Nanobody replacements against MsrB

The target is peptide methionine sulfoxide reductase MsrB from Pseudomonadota.

Target sequence: MSNKISKTEAEWRAQLTPEQFAICREKGTERAFTGHYHDCHEPGIYRCVCCGKALFDSNTKFDSGSGWPSFWQPVQADNVATAEDRSFFMRRTEVVCADCGAHLGHVFDDGPKPTGLRYCINSASLRLDRTGKVDSPDGA

Starting nanobody, numbered sequentially along its chain: EVQLVESGGGLVQAGGSLRLSCVASGIDVSLYSFAWYRQPPGNERDWVATISRGNTFYADSVKGRFTVSRDNAKNTLYLQMNSLEPEDTATYYCWDERRQIWGQGTLVTVSS

Predicted complex (target, then binder):
């Protein structure tokens, strides 16, 4: 599936810090309890650090105890995409930005109601937009 | 410090209605997700409803009968319960999803 936003590796490296690039473009994982947002309770919209797409609303963020920012639902289902990730004899469901393919983290089925899902997301893939505005609707 | 205080429980006949209130302090109800849970006698707590920003979510067993809402001016959450059935008998709890904080509970008893 092609991304709506596509840039060369050089273009991404120019835009992103080395940590952001390693996480978002090379499928890295930040260490637990080290990311900027694992303990953040401020209201706002978490956007893809690569392309600015609205990904998660702080209203769905919860304290999972995992050491990573955790959400039970994206702002819109189609703003993220999923893929199977088979690493180190584990099966996990990878979560990526639907527009630019940035690696965000993984989703698990051990989350709270109403969805039962836990989106376990790297802080380095997110930027908190405290204005609370979501992108314009499709076709607007 | 966040506190949630439920009220409005009581004894009601089957088919009746009640409105539960949850007064929040130390947190702005308009900015966060909140839920209602219930614990039937001798059972575990079951999820009832969630309100998050402009969206509401309901357990299948209560859809169409219960409505969750908030009054931001009073910093209060509500659960309007209509068409009550004996199986709705439980202690009802308000839940702050972000910080995982419970209220004290309010008992609802539905008689047949």
């Amino acid at each position: 599936m092609s991304n709506k936003i596509s840039k060369t590796e050089a273009e991404w490296r120019a835009q992103l810090t080395p940590e952001q690039f390693a996480i978002c473009r090379e499928k890295g994982t930040e260490r637990a309890f080290t990311g900027h947002y694992h303990d953040c309770h401020e209201p706002g919209i978490y956007r893809c650090v690569c392309c600015g797409k609205a990904l998660f609303d702080s209203n769905t963020k919860f304290d999972s105890g995992s050491g990573w920012p955790s959400f039970w639902q994206p702002v819109q289902a189609d703003n993220v995409a999923t893929a199977e990730d088979r690493s180190f004899f584990m099966r996990r469901t990878e979560v990526v930005c639907a527009d630019c393919g940035a690696h965000l983290g993984h989703v698990f089925d051990d989350g709270p109601k109403p969805t039962g899902l836990r989106y376990c997301i790297n802080s380095a893939s997110l930027r908190l937009d405290r204005t609370g505005k979501v992108d314009s609707p499709d076709g607007a | 410090e966040v506190q949630l205080v439920e009220s409005g429980g009581g004894l009601v006949q089957a088919g009746g209605s009640l409105r539960l209130s949850c007064v929040a302090s130390g947190i702005d109800v308009s900015l966060y997700s909140f839920a209602w849970y219930r614990q039937p006698p001798g059972n575990e707590r079951d999820w009832v409803a969630t309100i998050s920003r402009g969206n509401t979510f309901y357990a299948d067993s209560v859809k169409g009968r219960f409505t969750v809402s908030r009054d931001n001016a009073k910093n209060t959450l509500y659960l309007q319960m209509n068409s009550l059935e004996p199986e709705d008998t439980a202690t009802y709890y308000c839940w702050d999803e972000r910080r995982q904080i419970w209220g004290q509970g309010t008992l609802v008893t539905v008689s047949s």

Every structure, gain, loss and neutral result described here is a computational estimate rather than a measurement.

Problem: What does S33N, in the binder's CDR1, do to the starting design?

Solution: It comes out behind in the prediction, so the start remains the baseline, the best design so far. Ser33 hydrogen-bonds to the backbone of target Asn59, whereas the Asn33 variant cannot be placed reliably. An amide may be unable to reproduce the geometry of the short hydroxyl.

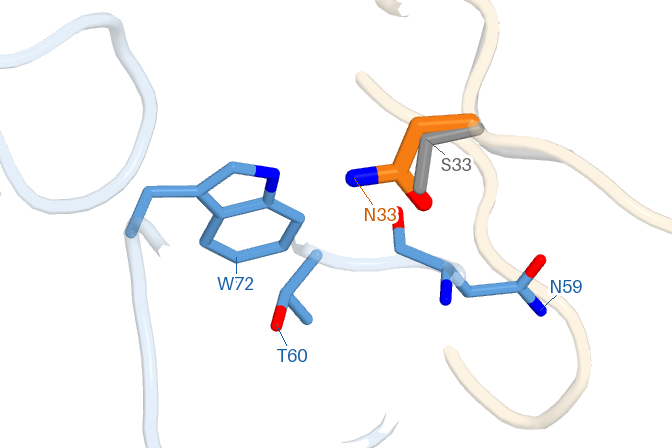
S33N overlaid on the baseline pose, with the old side chain gray, the new one orange, and target Asn59, Thr60 and Trp72 blue. In every panel, a dashed line is a polar contact in that particular model; the text follows the consensus of the predictions, so the two can differ.

Problem: How does a longer amide fare at the same position, with S33Q?

Solution: The calculation disfavors it too. No dependable binding mode emerges to show a substitute for the serine's bond to target Asn59. Both amides are larger than serine, suggesting that space here is limited.

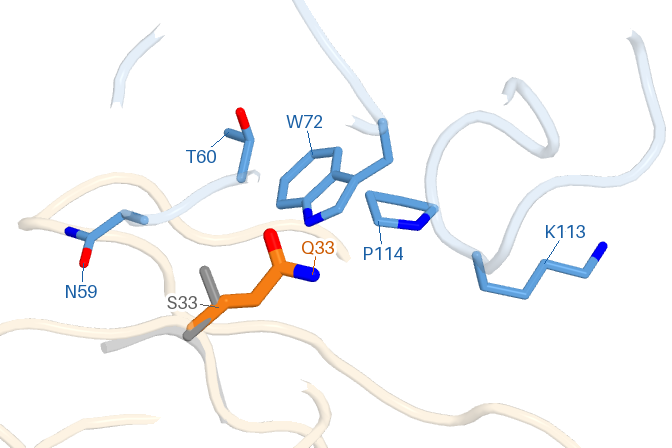
S33Q overlaid on the baseline pose, near target Asn59, Trp72 and Pro114.

Problem: What follows from T50D in CDR2?

Solution: This step falls behind the baseline in the prediction. Thr50 rests against target Pro114, and the aspartate variant has no trustworthy pose. Trading a methyl group for a negative charge plausibly suits the nonpolar proline ring poorly.

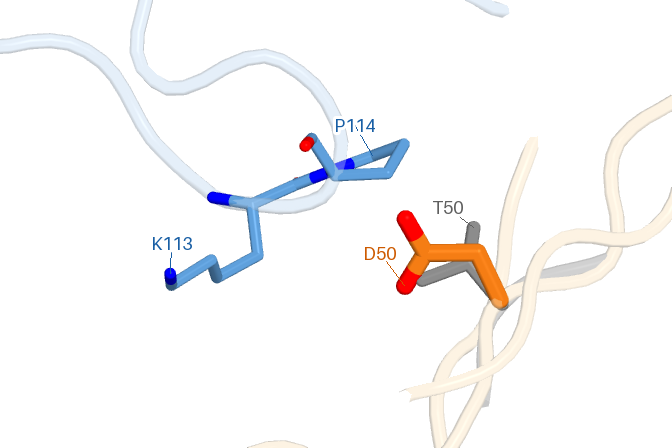
T50D overlaid on the baseline pose, beside target Lys113 and Pro114.

Problem: How does Y32L, an aromatic-to-aliphatic replacement in CDR1, compare?

Solution: Leucine is disfavored by the calculation, and the baseline stands. Tyr32 only grazes target His41, Pro43 and Asn59, yet with Leu32 the binder's placement becomes uncertain. Such light contacts do not explain the loss.

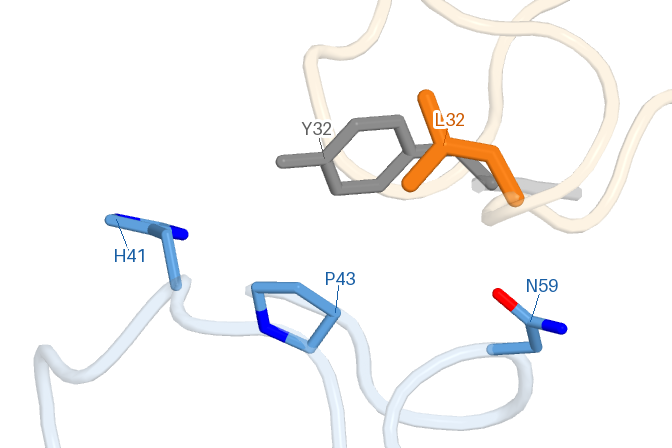
Y32L with target His41, Pro43 and Asn59.

Problem: What happens when E97M removes a charge from CDR3?

Solution: The design comes out far ahead in the prediction and becomes the baseline. Glu97 lies against target Trp72 and hydrogen-bonds to it. Met97 gives up that bond, keeps the packing and also reaches target Pro112. Binder Arg98 meanwhile loses its hydrogen bond to the backbone of target His41. A flexible, nonpolar side chain seems to suit the tryptophan and proline rings well enough to outweigh these losses.

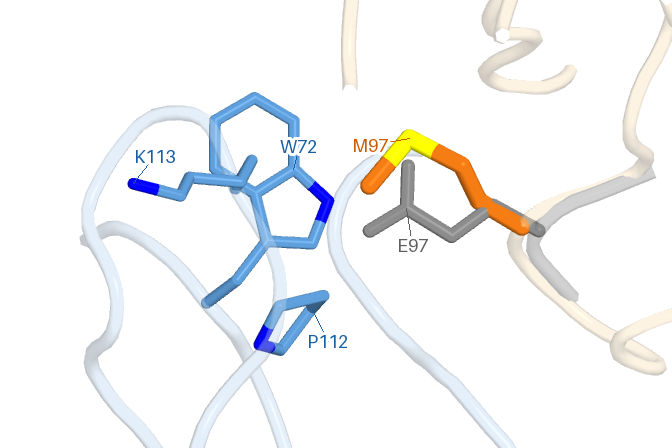
E97M with target Trp72, Pro112 and Lys113.

Problem: With Met97 in place, what is the effect of S52Y in CDR2?

Solution: The calculation strongly disfavors it, and serine stays. Ser52 hydrogen-bonds to target Asn59 and touches Trp72. Tyr52 bonds to target Asp57 instead and spreads over Asp57, Asn59, Thr60 and Trp72, while binder Tyr32 loses the bond it makes in this baseline to the backbone of target His41. The bulky ring may gain its contacts by disturbing the surrounding fit.

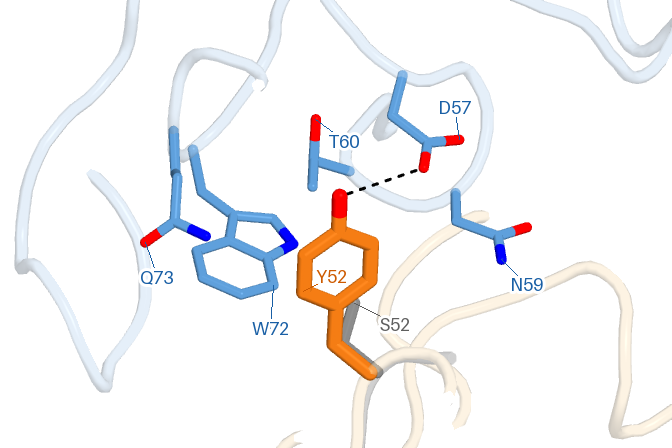
S52Y with target Asp57, Asn59, Thr60 and Trp72.

Problem: Where does F57H, a change of ring in CDR2, leave the design?

Solution: It lands far behind in the prediction. Binder Phe57 lies against target Trp72 and Pro114, but the histidine variant finds no reliable orientation. The smaller, more polar ring is probably a poor partner for this hydrophobic patch.

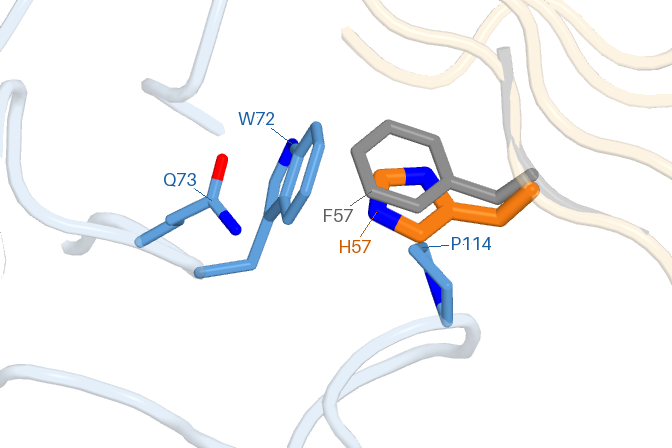
F57H overlaid on the baseline pose, near target Trp72, Gln73 and Pro114.

Problem: And what about F57Y at that position?

Solution: The prediction is about level, so Phe57 is retained. Tyr57 preserves the packing against target Trp72 and Pro114 and adds a hydrogen bond to Gln73. Taken with the histidine result, this suggests that the six-membered ring matters and the extra bond adds little.

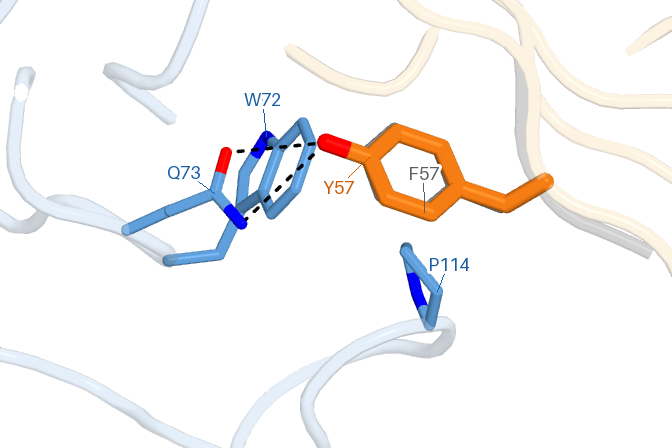
F57Y with target Trp72, Gln73 and Pro114.

Problem: What does removing a CDR3 side chain through R98G do?

Solution: This replacement is favored by the calculation and joins E97M in the baseline. Arg98 leans on target His41 and Lys61, and its backbone hydrogen-bonds to that of target Asp63. Gly98 keeps only the backbone bond, and binder Arg99 now settles against His41. Glycine may let the loop adjust so that its neighbor takes over this contact.

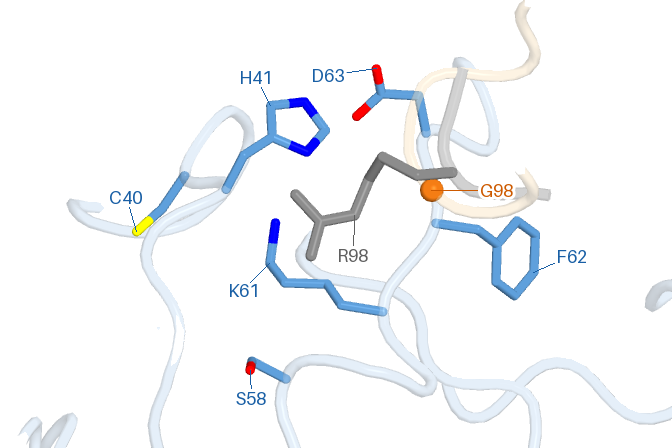
R98G with target His41, Lys61, Phe62 and Asp63.

Problem: How does the CDR2 replacement S52Y behave now that the baseline carries Gly98?

Solution: Once more it comes out far behind in the prediction. Tyrosine again swaps serine's bond to target Asn59 for one to Asp57 and covers the same wider patch. This time the backbone of binder Leu31 gains a bond to target Asn59, while binder Arg53 loses its packing there. A setback in both backgrounds points to a local preference for the small serine.

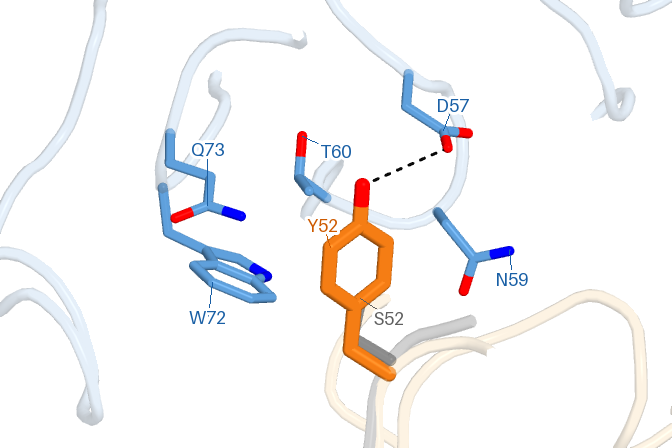
S52Y in the Gly98 background, with target Asp57, Asn59, Thr60 and Trp72.

Problem: What comes of M97L, which puts a branched side chain in CDR3?

Solution: The calculation has no clear preference, and Met97 stays. Both residues contact target Trp72, with leucine reaching Phe62 where methionine reaches Pro112. Nonpolar character appears to count for more here than exact shape.

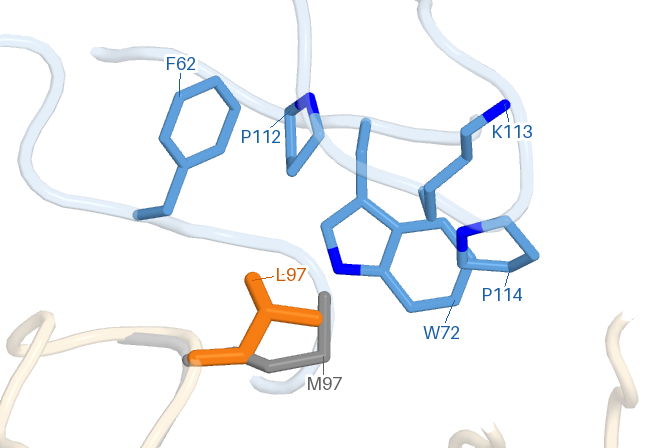
M97L with target Phe62, Trp72 and Pro112.

Problem: How does the design respond to R53Y in CDR2?

Solution: It roughly ties in the prediction, leaving Arg53 in place. Arginine forms a salt bridge with target Asp57 and rests on Asn59. Tyrosine hydrogen-bonds to Asp57 and packs against both residues, which may compensate for the missing charge pair.

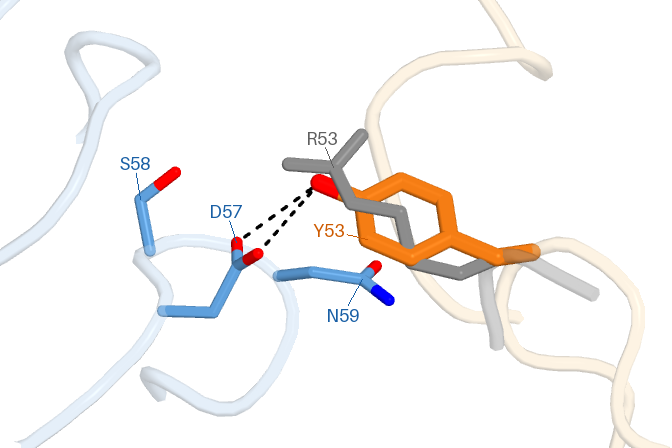
R53Y with target Asp57, Ser58 and Asn59.

Problem: What is the result of R99N in CDR3?

Solution: The step is heavily disfavored by the calculation and is dropped. Arg99 lies against target His41, which Asn99 scarcely reaches. The shorter side chain is a likely cause, although the loss of positive charge could also contribute.

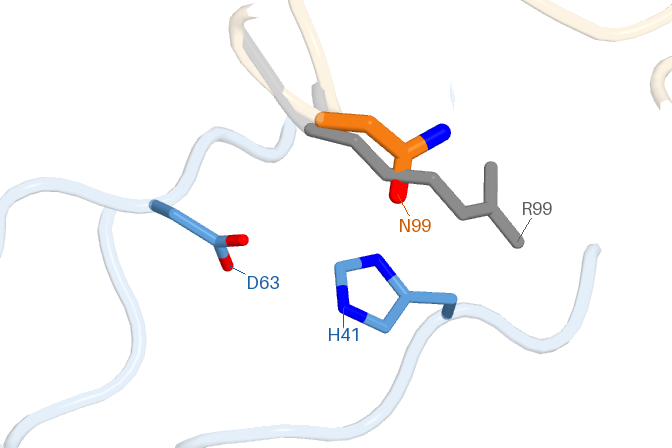
R99N with target His41 and Asp63.

Problem: What does shifting a branch point in CDR1, with L31I, bring?

Solution: The predicted outcome is essentially unchanged, so Leu31 remains. Leucine merely brushes target Pro43 and Asn59, while isoleucine sits more firmly on Pro43. That closer contact apparently carries little weight.

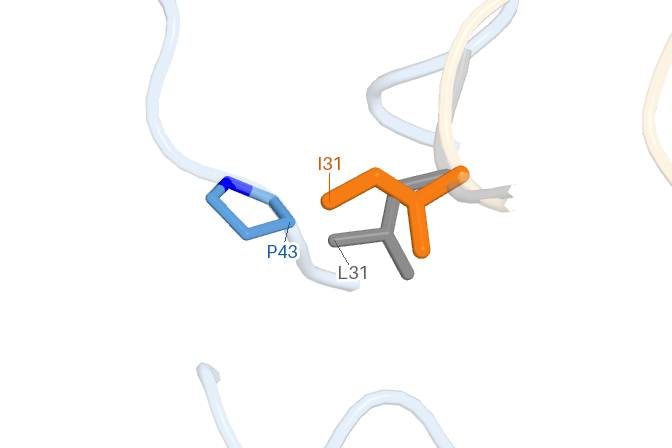
L31I with target Pro43.

Problem: How does R99K in CDR3 measure up?

Solution: It is neither favored nor disfavored by the calculation, and Arg99 is kept. Lysine packs against target His41 as arginine does. Set beside asparagine, it suggests that a long, positively charged side chain suits this position, without separating length from charge.

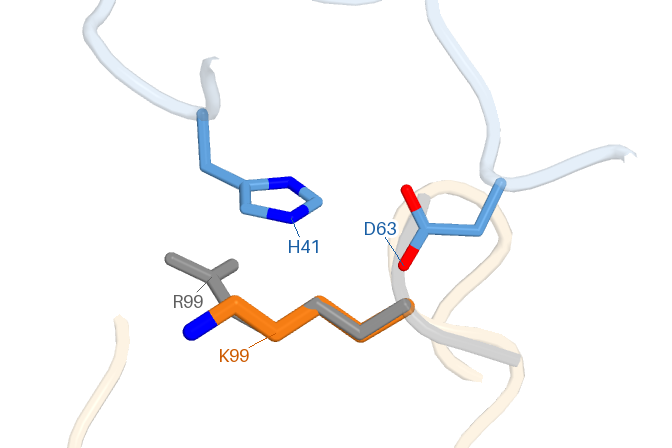
R99K with target His41 and Asp63.

The best design overall carries E97M/R98G. It comes out far ahead of the start in the prediction, with a confidently modelled interface.

Final sequence: EVQLVESGGGLVQAGGSLRLSCVASGIDVSLYSFAWYRQPPGNERDWVATISRGNTFYADSVKGRFTVSRDNAKNTLYLQMNSLEPEDTATYYCWDMGRQIWGQGTLVTVSS

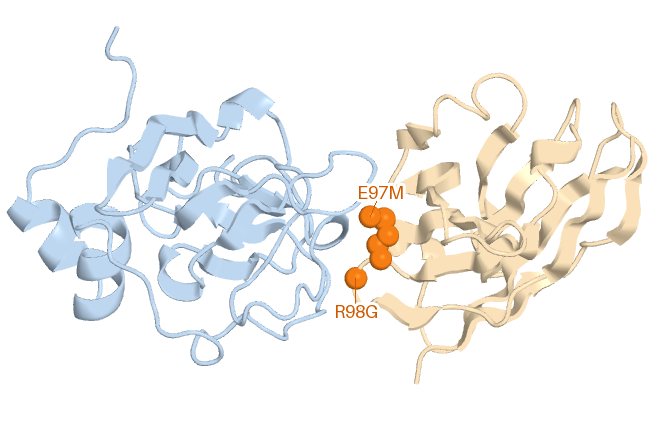
The whole final complex, with the target pale blue, the binder pale orange and the E97M/R98G replacements as orange spheres.

The predictions favor a binder that covers the target's Trp72 and its Pro112 to Pro114 loop with nonpolar groups. These come from methionine or leucine at binder position 97, phenylalanine or tyrosine at 57, Thr50, and the framework residue Trp47, which is never varied. Near target Asn59, they favor small serines at binder positions 33 and 52, with arginine or tyrosine at 53 to engage target Asp57.

Around target His41, the preferred binder keeps Tyr32 to hydrogen-bond to the target backbone and arginine or lysine at 99 for packing. Glycine is favored over arginine at 98, and both Gly98 and binder Gln100 bond to the backbone of target Asp63.

The calculations argue against amides at binder position 33, leucine at 32, aspartate at 50, tyrosine at 52, histidine at 57, glutamate at 97 and asparagine at 99. Added contacts alone do not assure a predicted gain on this surface, where side-chain size and polarity appear to matter more.